User: Which surface of the target does this binder cover? The target is a bacterial four helix bundle protein, and the binder is a 92-residue minibinder.

Target sequence: MCTLAEPSTLQKKAEIFLEKDVYPLLKNFPQSEKFSLSQEIKQSCFKLIRASVMANNLKVVKKRVEWLEEADAEKTLLLVLFGVARTQKYITQKKLL

Starting binder: GLKEKKKKIKKKKEENKEKLKIYERLSEQIAKVLRREAASRGGEDAEEDEELAIILSMLDLFFDLDFERNMARLELEEIEIEREEEEEEERQ

In silico complex, binder last:
């Protein structure tokens, strides 16, 4: 019987982030964003997961670095997209004076 | 020299490991404080909890990504140094 390679800690965290945090958050975004901001956030999460899988499975260090740089680019994009969501008031914030 | 470059990389690897430990401890302390505050409020507005939850998850994920990327970059530098050594030896 073949055993599957164990996912890295990074991959596990990225999957949990998408499943436990991003999908529930996106339910509160307006339907007008379904094929725009919401879709872009999901796609960036998918690409981050893919990059972590590739980095974990490839043995050539240069290729691993390239995929981890791709993951970092998706992280940066996610920060921008969540910033937009916050500015548009799609994410619940504490009431402050 | 090449020996000095290898020492720098080893030092950077240890610094990266220490950074990850610090981030993990900090993340745990922040989560503990926020859980106590939420319990004190009696589970107020769940929507306020959404922002905190995603911020904590992002910190946890992104610190791990930064650690992995920096370690891989340092491994690549080691490989490049070893190749430089081999090239110098071949010229001699």
């Amino acid at each position: 019987m073949c055993t599957l390679a164990e996912p890295s800690t990074l991959q596990k965290k990225a999957e949990i982030f998408l499943e436990k945090d991003v999908y529930p958050l996106l339910k509160n975004f307006p339907q007008s964003e379904k094929f725009s901001l919401s879709q872009e956030i999901k796609q960036s999460c998918f690409k981050l997961i893919r990059a972590s899988v590739m980095a974990n499975n490839l043995k050539v260090v240069k290729k691993r670095v390239e995929w981890l740089e791709e993951a970092d680019a998706e992280k940066t994009l996610l920060l921008v997209l969540f910033g937009v969501a916050r500015t548009q008031k799609y994410i619940t914030q504490k009431k402050l004076l | 020299g090449l020996k000095e470059k290898k020492k720098k990389i080893k030092k950077k690897k240890e610094e990266n490991k220490e950074k990850l430990k610090i981030y993990e401890r900090l993340s745990e302390q922040i989560a503990k404080v926020l859980r106590r505050e939420a319990a004190s409020r009696g589970g107020e507005d769940a929507e306020e909890d959404e922002e905190l939850a995603i911020i904590l998850s992002m910190l946890d994920l992104f610190f791990d990504l930064d650690f992995e990327r920096n370690m891989a970059r340092l491994e690549l530098e080691e490989i490049e140094i070893e190749r430089e050594e081999e090239e110098e030896e071949e010229r001699q």

Reply: The binder's second helix lies along a mostly helical face, covering the target's nonpolar Leu10, Phe17, Leu25, Leu79 and Phe82, then continuing past its charged Asp72, Glu69 and Arg64 to Val61. These structures and binding effects are all computed; no binder here has been made or tested.

User: The first candidate changes binder Ala53 to Leu, Ile54 to Gly and Asp64 to Gln. Ala53 grazes target Asp21, Ile54 packs against Phe17, Asp21, Leu25 and Phe82, and Asp64 touches Lys13 and hydrogen-bonds to Leu10's backbone. Do we lose affinity?

Reply: No, we are predicted to gain it, and this becomes the working design. Gln64 packs against target Thr9, Leu10 and Lys13 and hydrogen-bonds to Lys13, while binder Glu68 takes over the backbone bond. Leu53 has no steady partner and Gly54 gives up packing, so the rearranged hydrogen bonds may explain the gain, though no mutation is isolated.

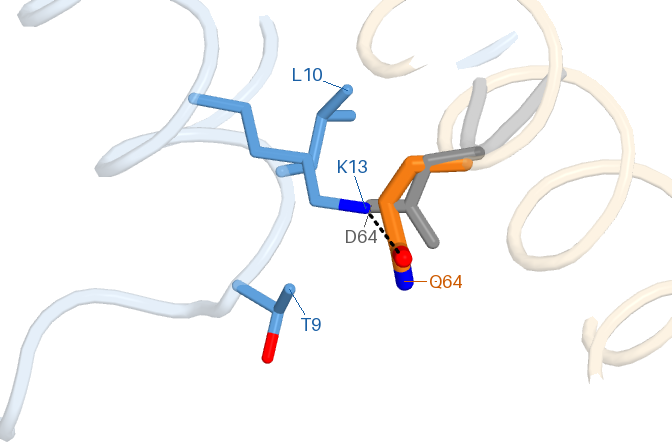
Binder Asp64 to Gln beside target Thr9, Leu10 and Lys13, with the old side chain gray, the new one orange and target residues blue. Only one of the repeated predictions is pictured each time, with dashes for its possible hydrogen bonds; the description keeps to bonds found in a majority of the models.

User: Any binding penalty from binder Glu24 to Gln, Arg69 to Lys and Arg73 to Lys? Glu24, in the first helix, brushes target Lys13. Both arginines form salt bridges with target Glu69, and Arg69 also with Asp72.

Reply: None predicted, and no bonus either, so the working design stays. Lys69 keeps the bridge to target Asp72 and Lys73 the one to Glu69, while Gln24 remains marginal. Either positive side chain seems to suit this acidic patch.

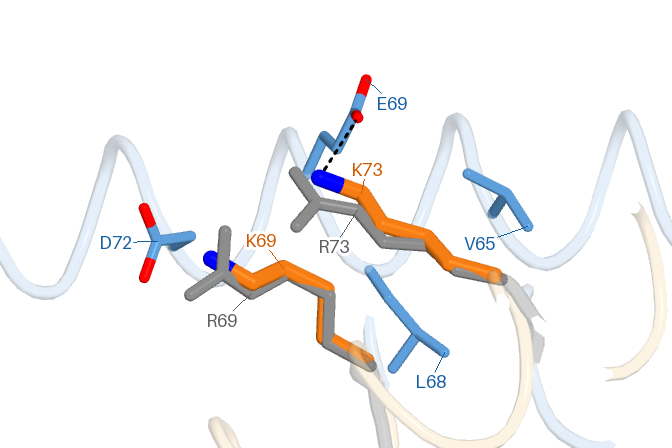
Binder Arg69 to Lys and Arg73 to Lys near target Glu69 and Asp72.

User: Binder Ser57 hydrogen-bonds to target Asp21, and Glu68 to Leu10's backbone. Would binding be better or worse after Ser57 to Asp and Glu68 to Gln?

Reply: Neither, it is expected to be similar. Asp57 bridges to target Lys20 but sits near the like-charged Asp21, effects that may cancel. Gln68 loses the backbone bond but packs against target Leu10 and Leu68.

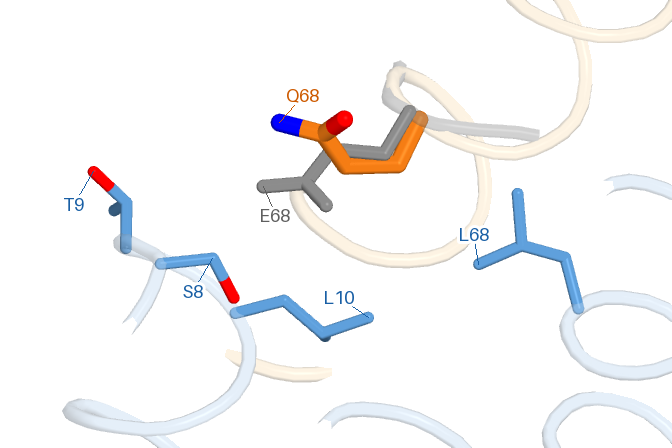
Binder Glu68 to Gln near target Leu10 and Leu68.

User: Binder Glu75 pairs with target Arg64, and Leu76 rests on Val61, Lys62 and Val65. Are Glu75 to Arg and Leu76 to Lys likely to hurt the interaction?

Reply: No, the modelled interaction stays about the same. The salt bridge goes, but Arg75 touches target Val61, and Lys76 touches Val61 and Val65. Their long carbon stems may substitute for leucine's packing.

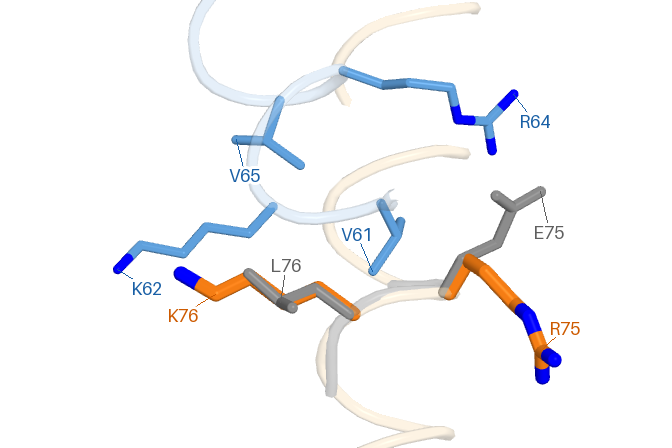
Binder Glu75 to Arg and Leu76 to Lys near target Val61, Arg64 and Val65.

User: With Arg73 to His, Glu85 to Arg and Glu86 to Arg, does the binder become less sticky? Arg73 bridges to target Glu69; neither glutamate has a steady partner.

Reply: No, it is computed to be about equally sticky. His73 hydrogen-bonds to target Glu69 and packs against Val65, perhaps compensating for the bridge. The new arginines also lack steady partners.

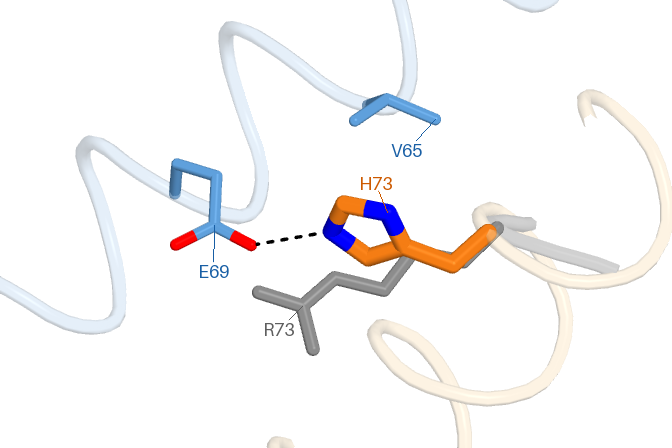
Binder Arg73 to His near target Val65 and Glu69.

User: Binder Glu51 lies against the target's loop residue Thr92, and Ile79 against Val61. Is binding preserved, improved or reduced following Glu51 to His and Ile79 to Thr?

Reply: Preserved, by prediction. His51 hydrogen-bonds to the backbone of target Thr92, while the smaller Thr79 only skims Val61. Either the effects offset each other or both contacts matter little.

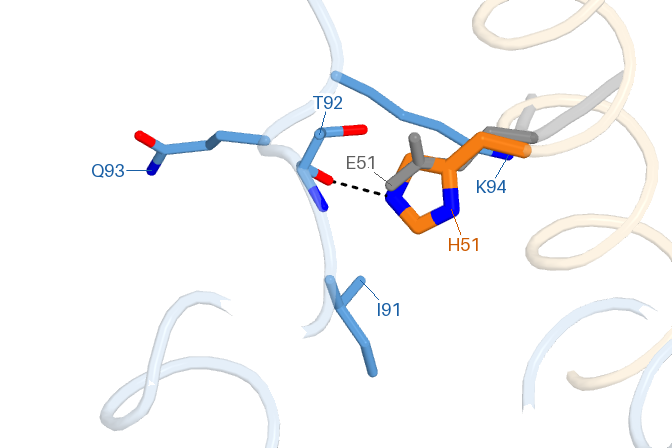
Binder Glu51 to His beside the target loop from Ile91 to Lys94.

User: Binder Gln64 hydrogen-bonds to target Lys13, and Glu68 to Leu10's backbone. If we make Gln64 to Glu and Glu68 to Gln, do we lose affinity?

Reply: No, predicted affinity is kept. Glu64 retains the packing and forms a salt bridge with target Lys13, while Gln68 again trades its backbone bond for contact with target Leu68. Moving the charge seems an even exchange.

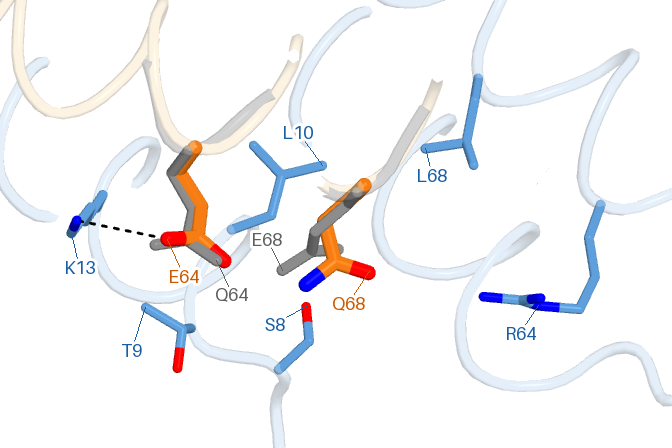
Binder Gln64 to Glu and Glu68 to Gln near target Leu10, Lys13 and Leu68.

User: Any penalty from binder Glu51 to Thr, Ser57 to Asp and Leu76 to Val? They currently meet target Thr92, Asp21 and the Val61 patch, respectively.

Reply: None is expected, nor any bonus. Thr51 hardly reaches target Thr92, Asp57 again sits between attractive Lys20 and repulsive Asp21, and Val76 holds only Val61. The lost outer contacts appear dispensable.

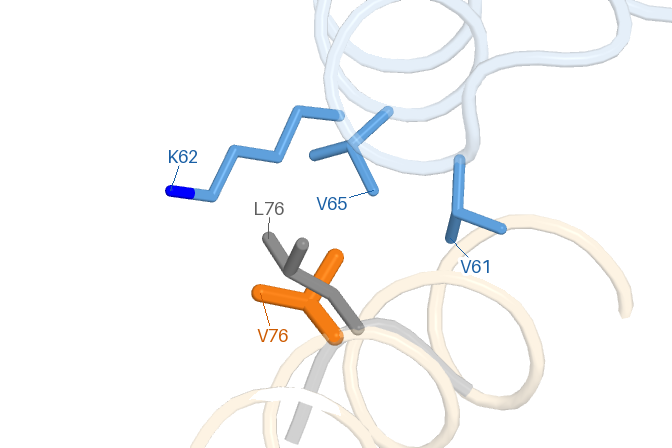
Binder Leu76 to Val near target Val61, Lys62 and Val65.

User: Midway along the second helix, binder Leu61 packs against target Lys13, Ala14 and Phe17, and Phe62 against Lys75 and Leu79. Is binding better or worse after Leu61 to Tyr and Phe62 to Tyr?

Reply: Far worse in the prediction, so the working design stands. Tyr61 reaches target Leu48 and hydrogen-bonds to Ser52 but leaves Phe17, and Tyr62 leaves Leu79. Binder Gln64 and Glu68 lose their hydrogen bonds too. The added bulk and hydroxyls probably disturb a snug nonpolar fit.

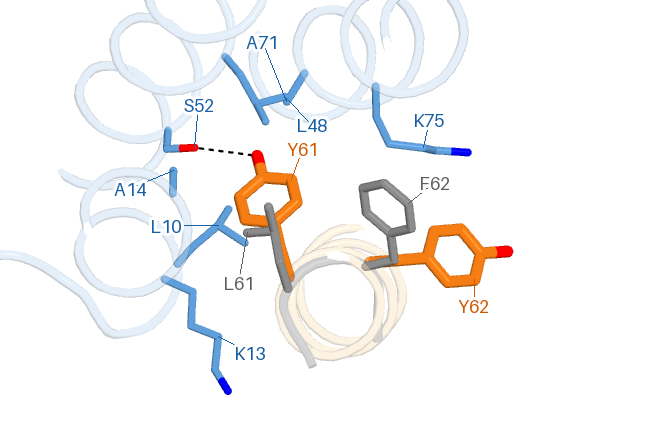
Binder Leu61 to Tyr and Phe62 to Tyr near target Ala14, Leu48, Ser52 and Lys75.

User: From those same binder residues, are Leu61 to Ala and Phe62 to Met, plus Ala72 to Gln, likely to hurt? Ala72 only grazes target Val61, Arg64, Val65 and Leu68.

Reply: Yes, the computed loss is large. Ala61 abandons target Ala14 and Phe17, whereas Met62 keeps phenylalanine's partners. Gln72 packs against target Arg64 and Leu68, and binder Glu75 loses its bridge. An underfilled space at position 61 is a plausible cause, though not isolated.

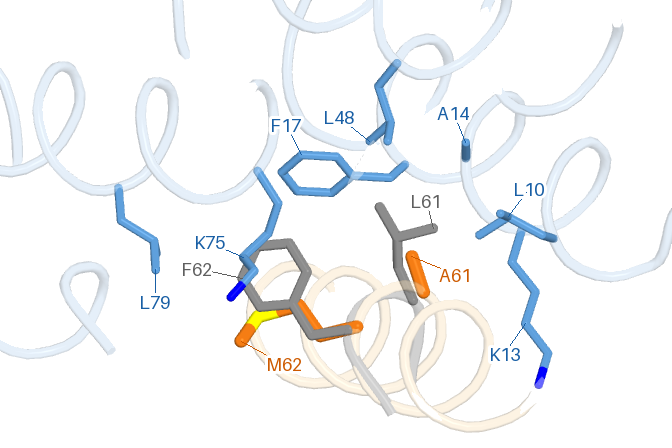
Binder Leu61 to Ala and Phe62 to Met near target Ala14, Phe17, Lys75 and Leu79.

User: Is the binder less sticky with Leu52 to Phe, Glu68 to Pro and Glu75 to Asp? Leu52 brushes target Leu96, Glu68 bonds to Leu10's backbone, and Glu75 bridges to Arg64.

Reply: Yes, much less sticky, as modelled. Phe52 touches target Lys94, Asp75 loses the bridge, and both Pro68 and binder Gln64 come away from Leu10. An earlier candidate lost that bridge harmlessly, so proline distorting the helix is the likelier cause.

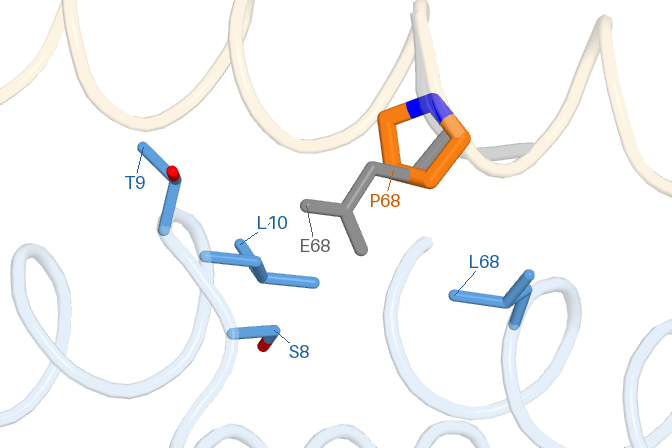
Binder Glu68 to Pro near target Leu10 and Leu68.

User: How does binding fare following binder Leu61 to Phe, Leu65 to Arg and Arg73 to Gln? Leu61 sits by target Ala14 and Phe17, Leu65 against Leu10, Ala71, Asp72 and Lys75, and Arg73 pairs with Glu69.

Reply: Predicted binding is sharply reduced. No reliable bound arrangement emerges, so the new contacts are unknown. Crowding at position 61 or burying a charge at 65 could be responsible.

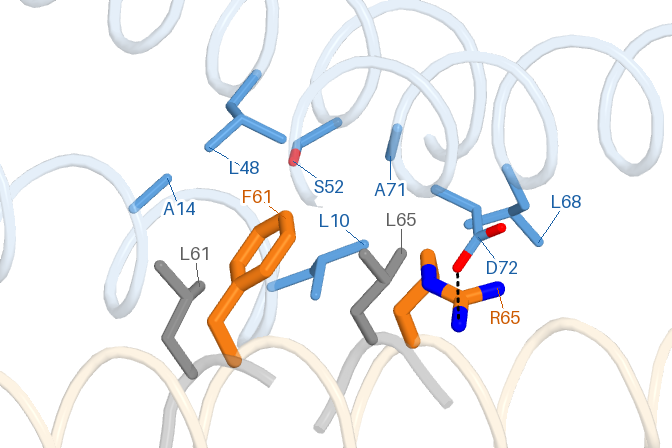
Binder Leu61 to Phe and Leu65 to Arg near target Leu10, Ala14, Leu48 and Ala71.

User: Do we lose affinity with binder Glu47 to Lys, Glu75 to Asn and Ile79 to Arg? Glu47 has no steady partner, Glu75 pairs with target Arg64, and Ile79 touches Val61.

Reply: No, affinity is expected to hold. Lys47 reaches target Asn28, while Asn75 and Arg79 scarcely meet Val61. This end of the interface again looks tolerant.

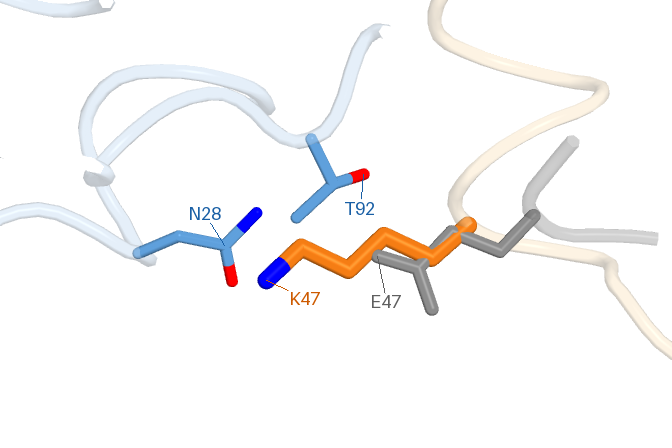
Binder Glu47 to Lys near target Asn28 and Thr92.

User: Any penalty from binder Glu68 to Lys and Leu76 to Ile? Glu68 bonds to target Leu10's backbone, and Leu76 covers Val61, Lys62 and Val65.

Reply: Yes, a predicted penalty, so neither is kept. Ile76 retains leucine's partners. Lys68 packs against target Leu10 and Leu68 without the backbone bond, and binder Gln64 loses its bond to Lys13. Gln68 showed the same pattern harmlessly, so the contacts don't explain this; the positive charge may be unwelcome.

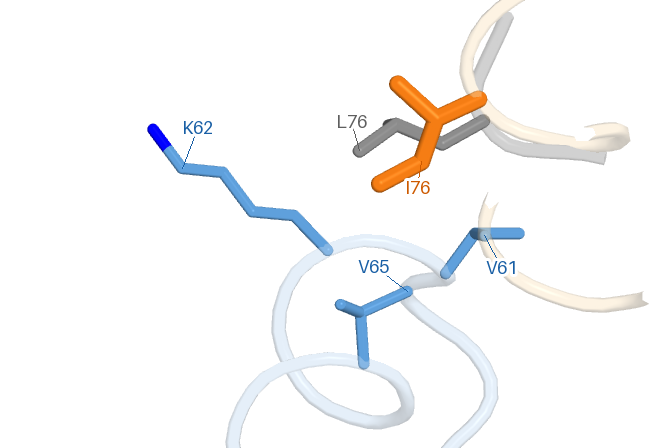
Binder Leu76 to Ile near target Val61, Lys62 and Val65.

User: Would binding be better or worse after binder Glu51 to Gly and Gln64 to Arg? Glu51 touches target Thr92, and Gln64 lies against Thr9, Leu10 and Lys13, hydrogen-bonding to the last.

Reply: Neither, the prediction is similar. Arg64 keeps the packing without the hydrogen bond, and Gly51 makes little contact. Binder Ile55 and Met58 pick up target Leu96 and Leu97, which may compensate.

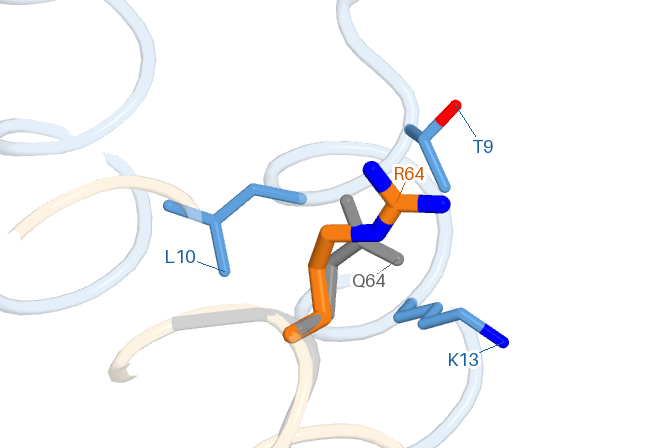
Binder Gln64 to Arg near target Thr9, Leu10 and Lys13.

User: Binder Leu52 and Ile55 both just brush target Leu96. Are Leu52 to Gln and Ile55 to Trp likely to hurt?

Reply: No, they are predicted to help, and both enter the working design. Gln52 stays marginal, but Trp55 packs against target Leu25, Phe82, Ile91 and Leu96. Its broad ring probably fills a nonpolar patch that isoleucine could hardly reach, though neither mutation is tried alone.

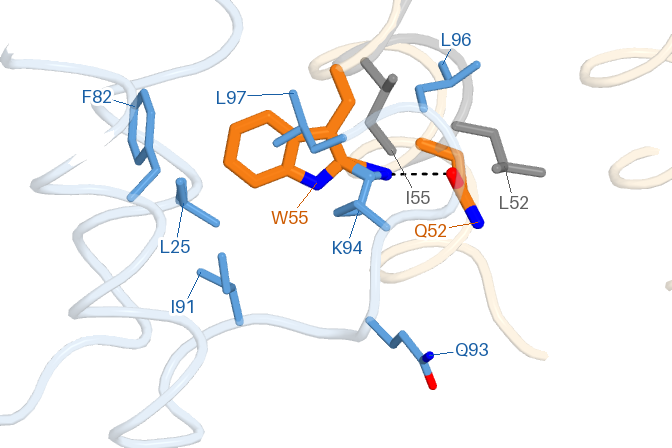
Binder Leu52 to Gln and Ile55 to Trp near target Leu25, Phe82, Ile91 and Leu96.

User: In this working design, binder Ser57 skims target Phe17 and Asp21, and Met58 packs against Phe17 and Phe82. Do Ser57 to Asn and Met58 to Lys make it less sticky?

Reply: Yes, it is computed to be less sticky, so both are dropped. Asn57 touches target Ile16 and hydrogen-bonds to Asp21, while Lys58 keeps Phe17 but swaps Phe82 for Leu97. A charge in this greasy spot probably costs more than the new bond returns.

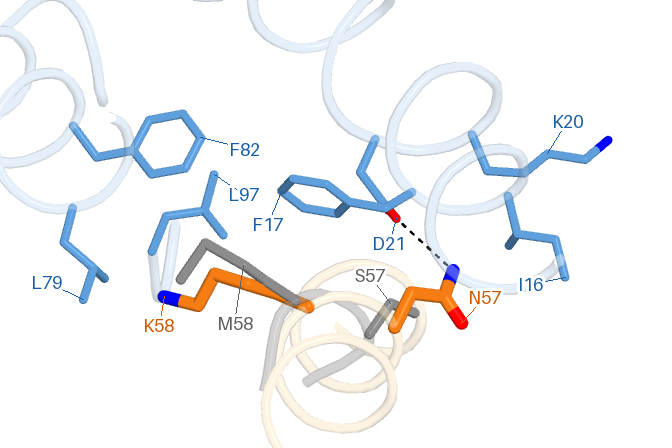
Binder Ser57 to Asn and Met58 to Lys near target Phe17, Asp21, Phe82 and Leu97.

User: Which design is best overall, and what does this target want?

Reply: The best carries Leu52 to Gln, Ala53 to Leu, Ile54 to Gly, Ile55 to Trp and Asp64 to Gln. It is predicted to bind better than the start, with a confidently modelled interface.

Final binder: GLKEKKKKIKKKKEENKEKLKIYERLSEQIAKVLRREAASRGGEDAEEDEEQLGWLSMLDLFFQLDFERNMARLELEEIEIEREEEEEEERQ

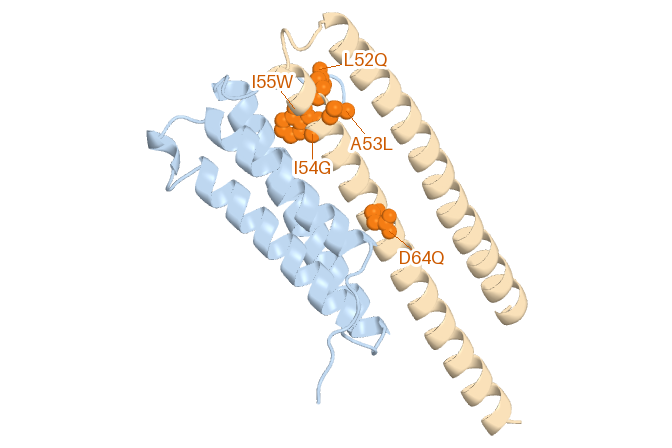
The whole final complex, with the target pale blue, the binder pale orange and side chains that differ from the start as orange spheres.

The predictions favor a well-fitted nonpolar core on the binder's second helix: a large aromatic at 55 against target Leu25, Phe82, Ile91 and Leu96, Met58 and Leu61 against Phe17, Phe62 against Leu79, and Leu65 against Leu10 and Ala71. Beside it, binder position 64 accepts a long polar side chain, 68 accepts Glu or Gln, and positive residues at 69 and 73 suit target Glu69 and Asp72. Binder positions 51, 75, 76 and 79 are forgiving.

Judging from combined mutations, the predictions disfavor resizing binder Leu61, tyrosine at 62, positive charge at 58, 65 or 68, and proline within the binding helix.